Student: What surface does the binder cover on this target, a bacterial AAA domain-containing protein? The starting design is a 71-residue minibinder.

Target: MLIKRDGYLNKLVERQNNGMVKVITGIRRCGKSFLLFKLYKEYLLNSGVNSDHIIEIALDGIDIDELRNPKVCYSYIKERITDDGLYYVLLDEVQFLDRFEEVLNSLLRIENVDGYVTGSNSKFLSKDIITEFRGEETKYIYIR

Starting design: ESAYEEIEKVKEELKGMDEYLIIIYFVPKENGNVVQVAEIFDENADLIFRYTIEFDKNGEVVDFKLEKFPQ

In silico complex, binder last:
Amino acid sequence: MLIKRDGYLNKLVERQNNGMVKVITGIRRCGKSFLLFKLYKEYLLNSGVNSDHIIEIALDGIDIDELRNPKVCYSYIKERITDDGLYYVLLDEVQFLDRFEEVLNSLLRIENVDGYVTGSNSKFLSKDIITEFRGEETKYIYIR
Amino acid sequence: ESAYEEIEKVKEELKGMDEYLIIIYFVPKENGNVVQVAEIFDENADLIFRYTIEFDKNGEVVDFKLEKFPQ
Repeated sequence: MLIKRDGYLNKLVERQNNGMVKVITGIRRCGKSFLLFKLYKEYLLNSGVNSDHIIEIALDGIDIDELRNPKVCYSYIKERITDDGLYYVLLDEVQFLDRFEEVLNSLLRIENVDGYVTGSNSKFLSKDIITEFRGEETKYIYIR
Repeated sequence: ESAYEEIEKVKEELKGMDEYLIIIYFVPKENGNVVQVAEIFDENADLIFRYTIEFDKNGEVVDFKLEKFPQ
């Protein structure tokens, strides 16, 4: 329902630029993408964020096979960060990205990036993903 | 008993729900440990569960907390 999604939108707004990459899961696939790429993106634009400071990649399309390579994905994002202002990086269906944890950890090293990703429910509640996100890089990267 | 068994119980409760939102992030500690935080919201965007799992540098669980919020 639209009312439910307005409430979910507020949860993202409350966590804006909190120094962490936010993983959004649990809702149905079309709901996650709508929440992030429609509702949150429109919120950012309406709040005055320059469209050049919103970098979005949907990783589930067949026409973006190159961007599923972690080095290519990271370079694509890095090339679009051209000033010291805050950038919002939105990745949809991150499980399609090869070694996505490496890309996310690398993004955390960029001081002026606020990152958001969507992914499958069960993948982000597993022990394996927890081990890969061993968050010491988050604190160091943010300070660097 | 264990953090993973408790999380599986949460997953089972979520299976009966039409819609829910989970926001996950990781908090590094100065001692090298990592805390996973998961916040779970129901269809009205009300917080219904929060859990935290603290891991040491070897990936072993050293602390776990589950909070349930009545509606």

Tutor: It covers an exposed strand and the helices on either side. The binder's first strand pairs with the backbone of target Val23 and Thr25. Target Tyr8, Lys11 and Arg15 form one flank, and Phe124, Leu125, Ile130 and Phe133 form a more hydrophobic one. Every structure and binding effect here is computed, not measured.

Student: Each design edits the best binder so far, the template. What about Tyr4→Trp in the first helix, where tyrosine rests against target Lys127?

Tutor: It is a better predicted binder and becomes the template. Tryptophan keeps target Lys127 and adds Ser126 and Ile130, so its larger ring probably buries more of that flank.

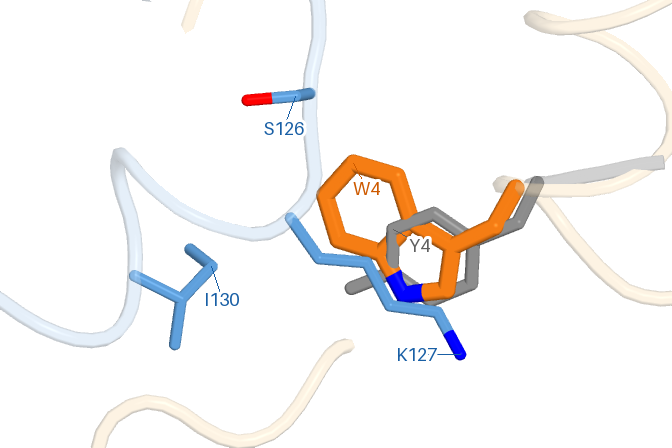
Tyr4→Trp beside target Ser126, Lys127 and Ile130, with the old side chain gray, the new one orange and target residues blue. Here and below, any dashes link polar atoms that lie close in one sampled model; some don't hold up in repeat predictions, and the text doesn't count them.

Student: And Ile22→Leu? This first-strand isoleucine pairs with target Thr25 and packs against Thr25 and Leu125.

Tutor: That is computed to be strongly unfavorable. Leucine keeps the same partners, so its contacts don't explain the drop. Losing beta branching, which suits strands, may matter.

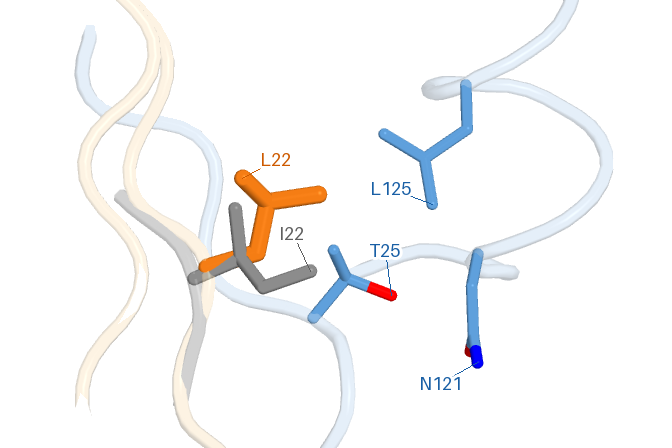
Ile22→Leu with target Thr25, Asn121 and Leu125.

Student: Next is Tyr20→Leu + Phe26→Leu. The loop tyrosine touches target Gly26 and Ile27 and hydrogen-bonds to Asn121; the strand phenylalanine meets target Ile141 and Ile143.

Tutor: The pair gives a poorer predicted binder. Leu20 only grazes the target and loses the hydrogen bond, while Leu26 meets target Phe133. Either lost ring could be responsible.

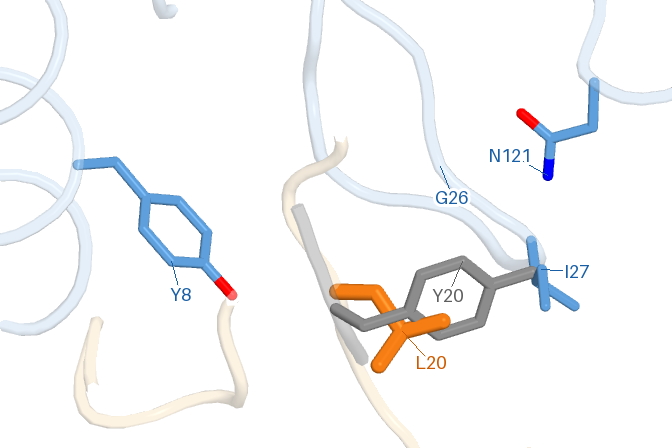
Tyr20→Leu with target Tyr8, Gly26, Ile27 and Asn121.

Student: What of Trp4→Glu + Phe55→Trp? Trp4 covers target Ser126, Lys127 and Ile130, and Phe55, in the third strand, also touches Ile130.

Tutor: By the model, this design is less likely to bind. Glu4 forms a salt bridge with target Lys127, and Trp55 reaches Lys127 and Ile130. These may not replace the surface Trp4 buries, though the edits aren't separated.

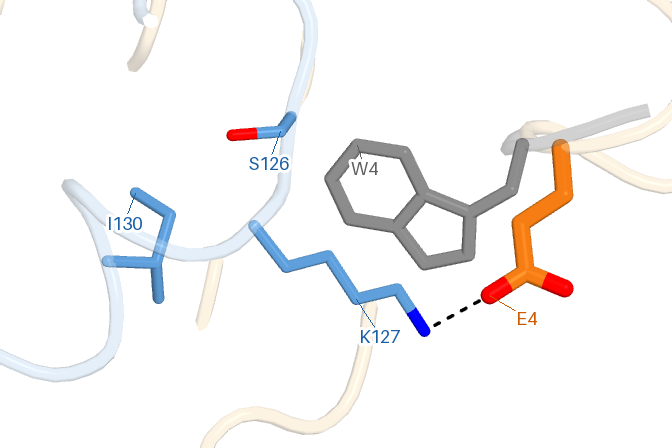
Trp4→Glu near target Ser126, Lys127 and Ile130.

Student: How about Gln36→Lys in the second strand? Glutamine just brushes target Phe124 and Ile129.

Tutor: It is computed to be unfavorable. Lysine hydrogen-bonds to the backbone of target Phe124, but holding a charge beside this hydrophobic patch may cost more than the bond returns.

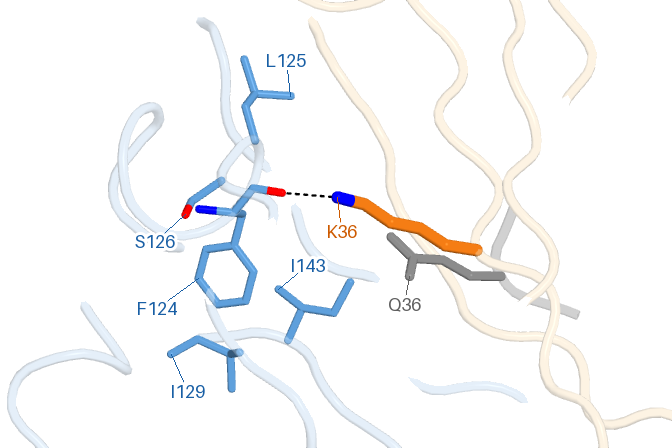
Gln36→Lys among target Phe124, Leu125, Ser126, Ile129 and Ile143.

Student: Then Pro28→Asn + Phe41→Ile? Proline, in the first strand, contacts target Ile143; phenylalanine, in the second, lies against target Lys11.

Tutor: The result is a poorer predicted binder. Asn28 hardly reaches the target, Ile41 touches target Tyr8 and Lys11, and binder Ala45 loses Tyr8. Packing may suffer at either site.

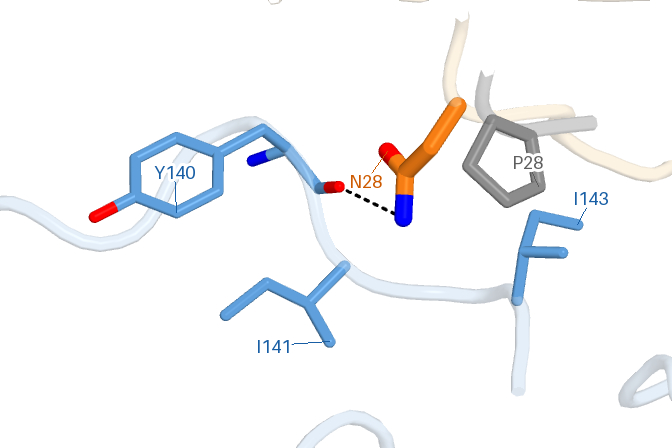
Pro28→Asn near target Tyr140, Ile141 and Ile143.

Student: What about Ile22→Val + Asp56→Tyr? Ile22 sits on target Thr25 and Leu125, and loop residue Asp56 has a backbone hydrogen bond to target Tyr140.

Tutor: Together they are computed to be favorable, and both enter the template. Val22 keeps isoleucine's contacts, while Tyr56 has no lasting target contact. Binder Tyr25 gains target Arg15 and Lys22, and binder Phe26 gains Val23, so the strand may settle better. This design alone can't assign the credit.

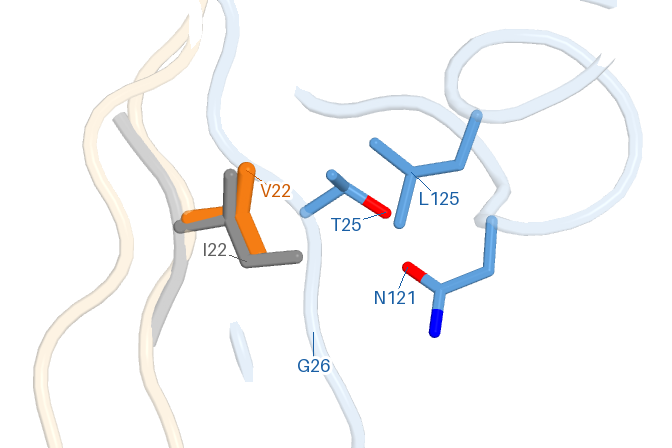
Ile22→Val with target Thr25, Gly26, Asn121 and Leu125.

Student: And Tyr51→His? This third-strand tyrosine leans on target Leu125.

Tutor: It is a far poorer predicted binder. Histidine makes no stable target contact, and binder Tyr25 loses target Arg15 and Lys22. The smaller, more polar ring probably leaves Leu125 less covered.

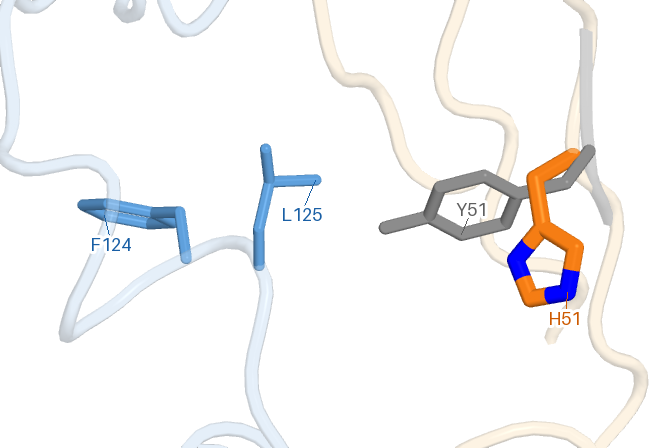
Tyr51→His beside target Phe124 and Leu125.

Student: What does the reversal Val22→Ile do? Valine contacts target Thr25 and Leu125.

Tutor: Predicted binding is about unchanged, so the template keeps valine. Isoleucine holds those contacts and adds target Gly26. Both beta-branched residues seem to fit, which points to Tyr56 for the earlier gain, though its own contacts offer no explanation.

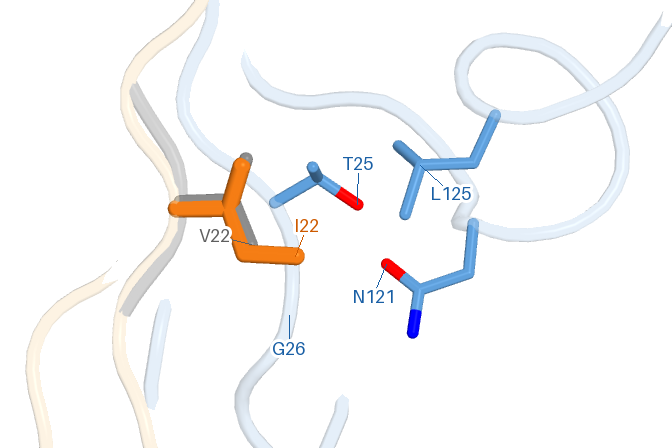
Val22→Ile with target Thr25, Gly26, Asn121 and Leu125.

Student: Consider Gln36→Lys + Phe55→Tyr. Gln36 now hydrogen-bonds to the backbone of target Phe124, and Phe55 touches target Ile130 and Phe133.

Tutor: The model makes this design less likely to bind. Lysine keeps the bond, while tyrosine loses Phe133. Lysine is the likelier cause, being unfavorable alone too.

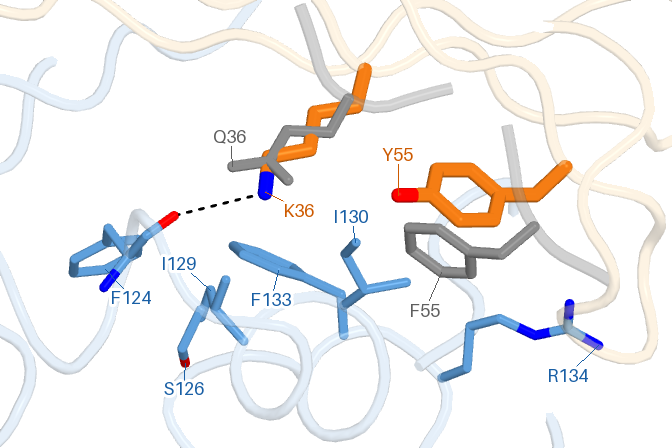
Gln36→Lys + Phe55→Tyr with target Phe124, Ser126, Ile129, Ile130, Phe133 and Arg134.

Student: And Phe55→Tyr + Lys68→Arg? Phe55 has those same partners, and Lys68, in the fourth strand, has no regular contact with the target.

Tutor: This is computed to be roughly neutral, and the template stands. Tyr55 touches only target Ile130, and Arg68 stays off the interface. Tyrosine seems tolerated, further implicating Lys36 in the previous design.

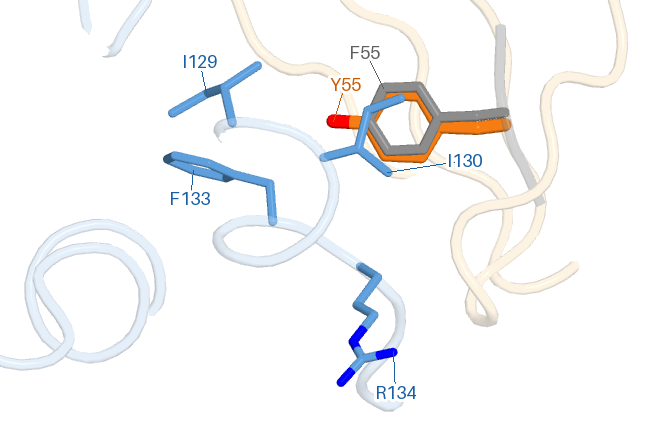
Phe55→Tyr near target Ile129, Ile130, Phe133 and Arg134.

Student: How does Ala45→Ile fare? This loop alanine nestles against target Gly7 and Tyr8, and its backbone hydrogen-bonds to target Lys11.

Tutor: It is a poorer predicted binder. Isoleucine touches target Lys4, Gly7, Tyr8 and Lys11, but the hydrogen bond goes. Its bulk may displace the loop, so touching more need not help.

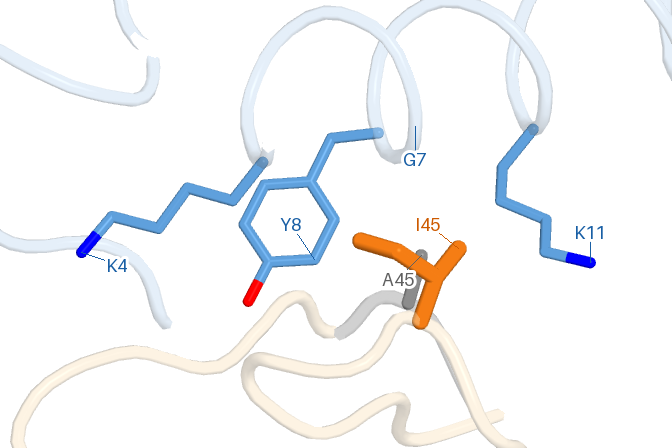
Ala45→Ile against target Lys4, Gly7, Tyr8 and Lys11.

Student: What about Val22→Gln, where valine packs against target Thr25 and Leu125?

Tutor: That edit is computed to be unfavorable. Glutamine keeps the backbone pairing and adds a hydrogen bond to Thr25, but loses the packing. The site apparently prefers a compact nonpolar group.

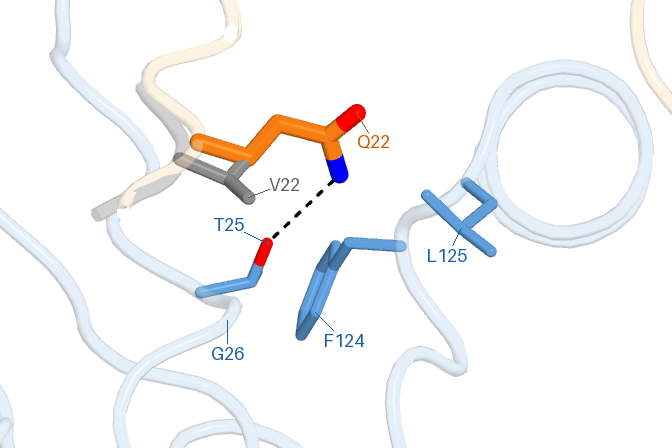
Val22→Gln with target Thr25, Gly26, Phe124 and Leu125.

Student: And Phe41→Leu, replacing the ring against target Lys11?

Tutor: Binding is less likely, by the model. Leucine still touches that lysine, but binder Leu21 and Ala45 lose their contacts with it. The flat ring may hold the lysine in position, which would also fit the Ile41 design.

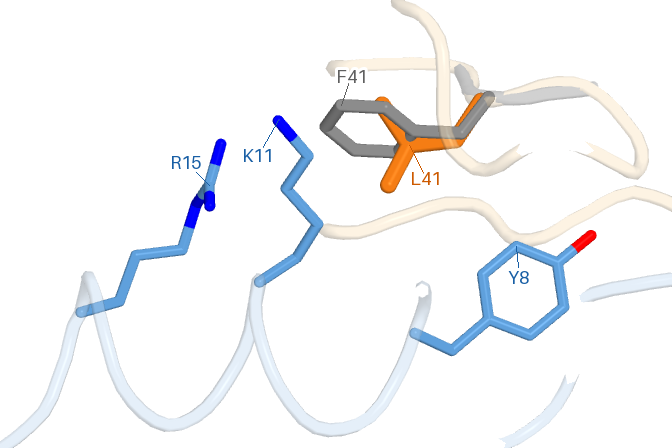
Phe41→Leu near target Tyr8, Lys11 and Arg15.

Student: Take Lys11→Met + Glu39→Tyr. The binder's own Lys11, in its first helix, touches target Leu125 and hydrogen-bonds to its backbone. Glu39, in the second strand, forms a salt bridge with target Arg15.

Tutor: This is a better predicted binder, and the template takes both edits. Met11 keeps the Leu125 packing without the bond, and Tyr39 only skims Arg15. Binder Ile24 gains target Leu125, and binder Tyr25 hydrogen-bonds to target Asn18. More nonpolar cover for Leu125 may help, but neither edit is isolated.

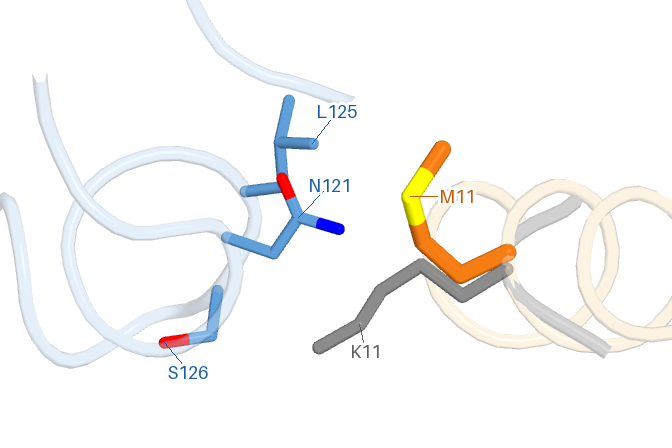
Lys11→Met beside target Asn121, Leu125 and Ser126.

Student: What of Asp42→Leu + Tyr51→Val? Loop residue Asp42 hydrogen-bonds through its backbone to target Tyr8, and Tyr51 rests on target Leu125.

Tutor: They are computed to be unfavorable. Leu42 keeps the backbone bond, but Val51 falls short of the target. As with histidine there, uncovering Leu125 is a plausible cause, though Leu42 may contribute.

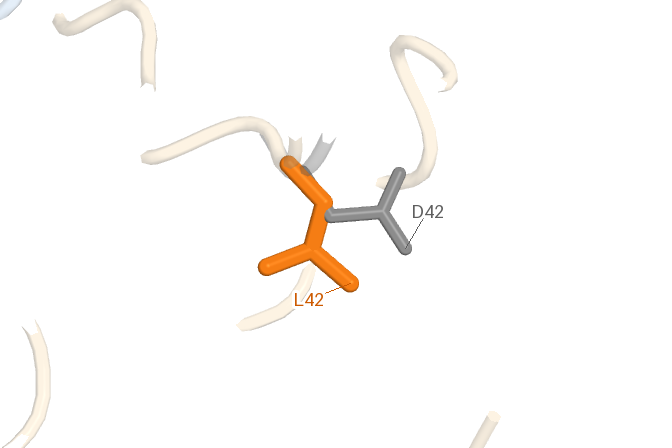
Asp42→Leu, with no target residue close enough to be drawn.

Student: And Ile23→Gln + Gln36→Phe? First-strand Ile23 lies against target Lys11 and Arg15, while Gln36 bonds to the backbone of target Phe124.

Tutor: By the model, it is far less likely to bind. The binder can't be placed reliably, so there are no contacts to interpret. Lost nonpolar packing, a lost hydrogen bond or crowding could each matter.

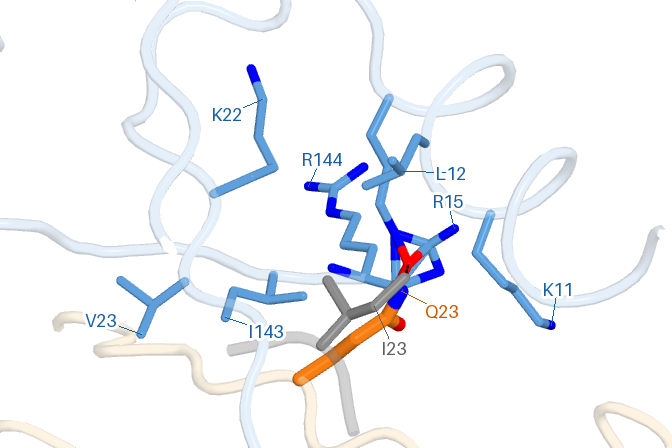
Ile23→Gln with target residues including Lys11, Leu12, Arg15, Lys22 and Val23.

Student: Which design is best overall?

Tutor: The one carrying Tyr4→Trp + Lys11→Met + Ile22→Val + Glu39→Tyr + Asp56→Tyr. It is a far better predicted binder than the start, with a confidently modelled interface.

Final design: ESAWEEIEKVMEELKGMDEYLVIIYFVPKENGNVVQVAYIFDENADLIFRYTIEFYKNGEVVDFKLEKFPQ

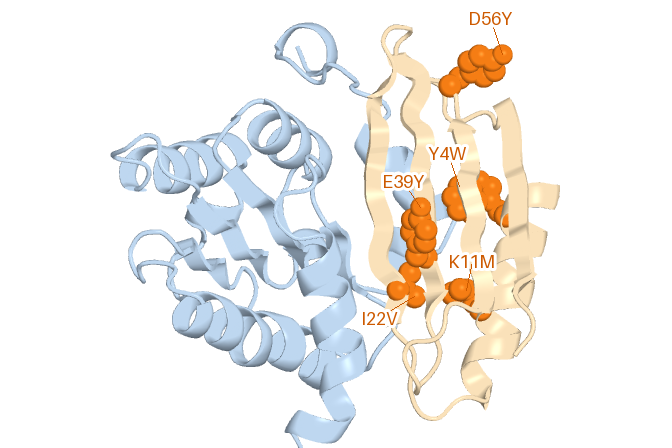
The final complex, with the target pale blue, the binder pale orange and side chains that differ from the start as orange spheres.

Student: So what does this target want from a binder?

Tutor: The predictions favor a strand paired with target Val23 and Thr25, with valine or isoleucine at binder position 22 and nonpolar Ile23 and Ile24 beside it. Aromatic Tyr20, Tyr25 and Phe26 extend that contact. Over the hydrophobic flank, they favor binder Trp4, with Tyr51 and probably Met11 covering target Leu125, and neutral, polar Gln36. On the other flank, they favor the binder's Phe41 ring and small Ala45 around target Lys11.

They disfavor leucine or glutamine at binder position 22, lysine at 36, aliphatic replacements at 41, bulk at 45 and smaller side chains at 51. An added hydrogen bond or salt bridge is not predicted to make up for lost packing here.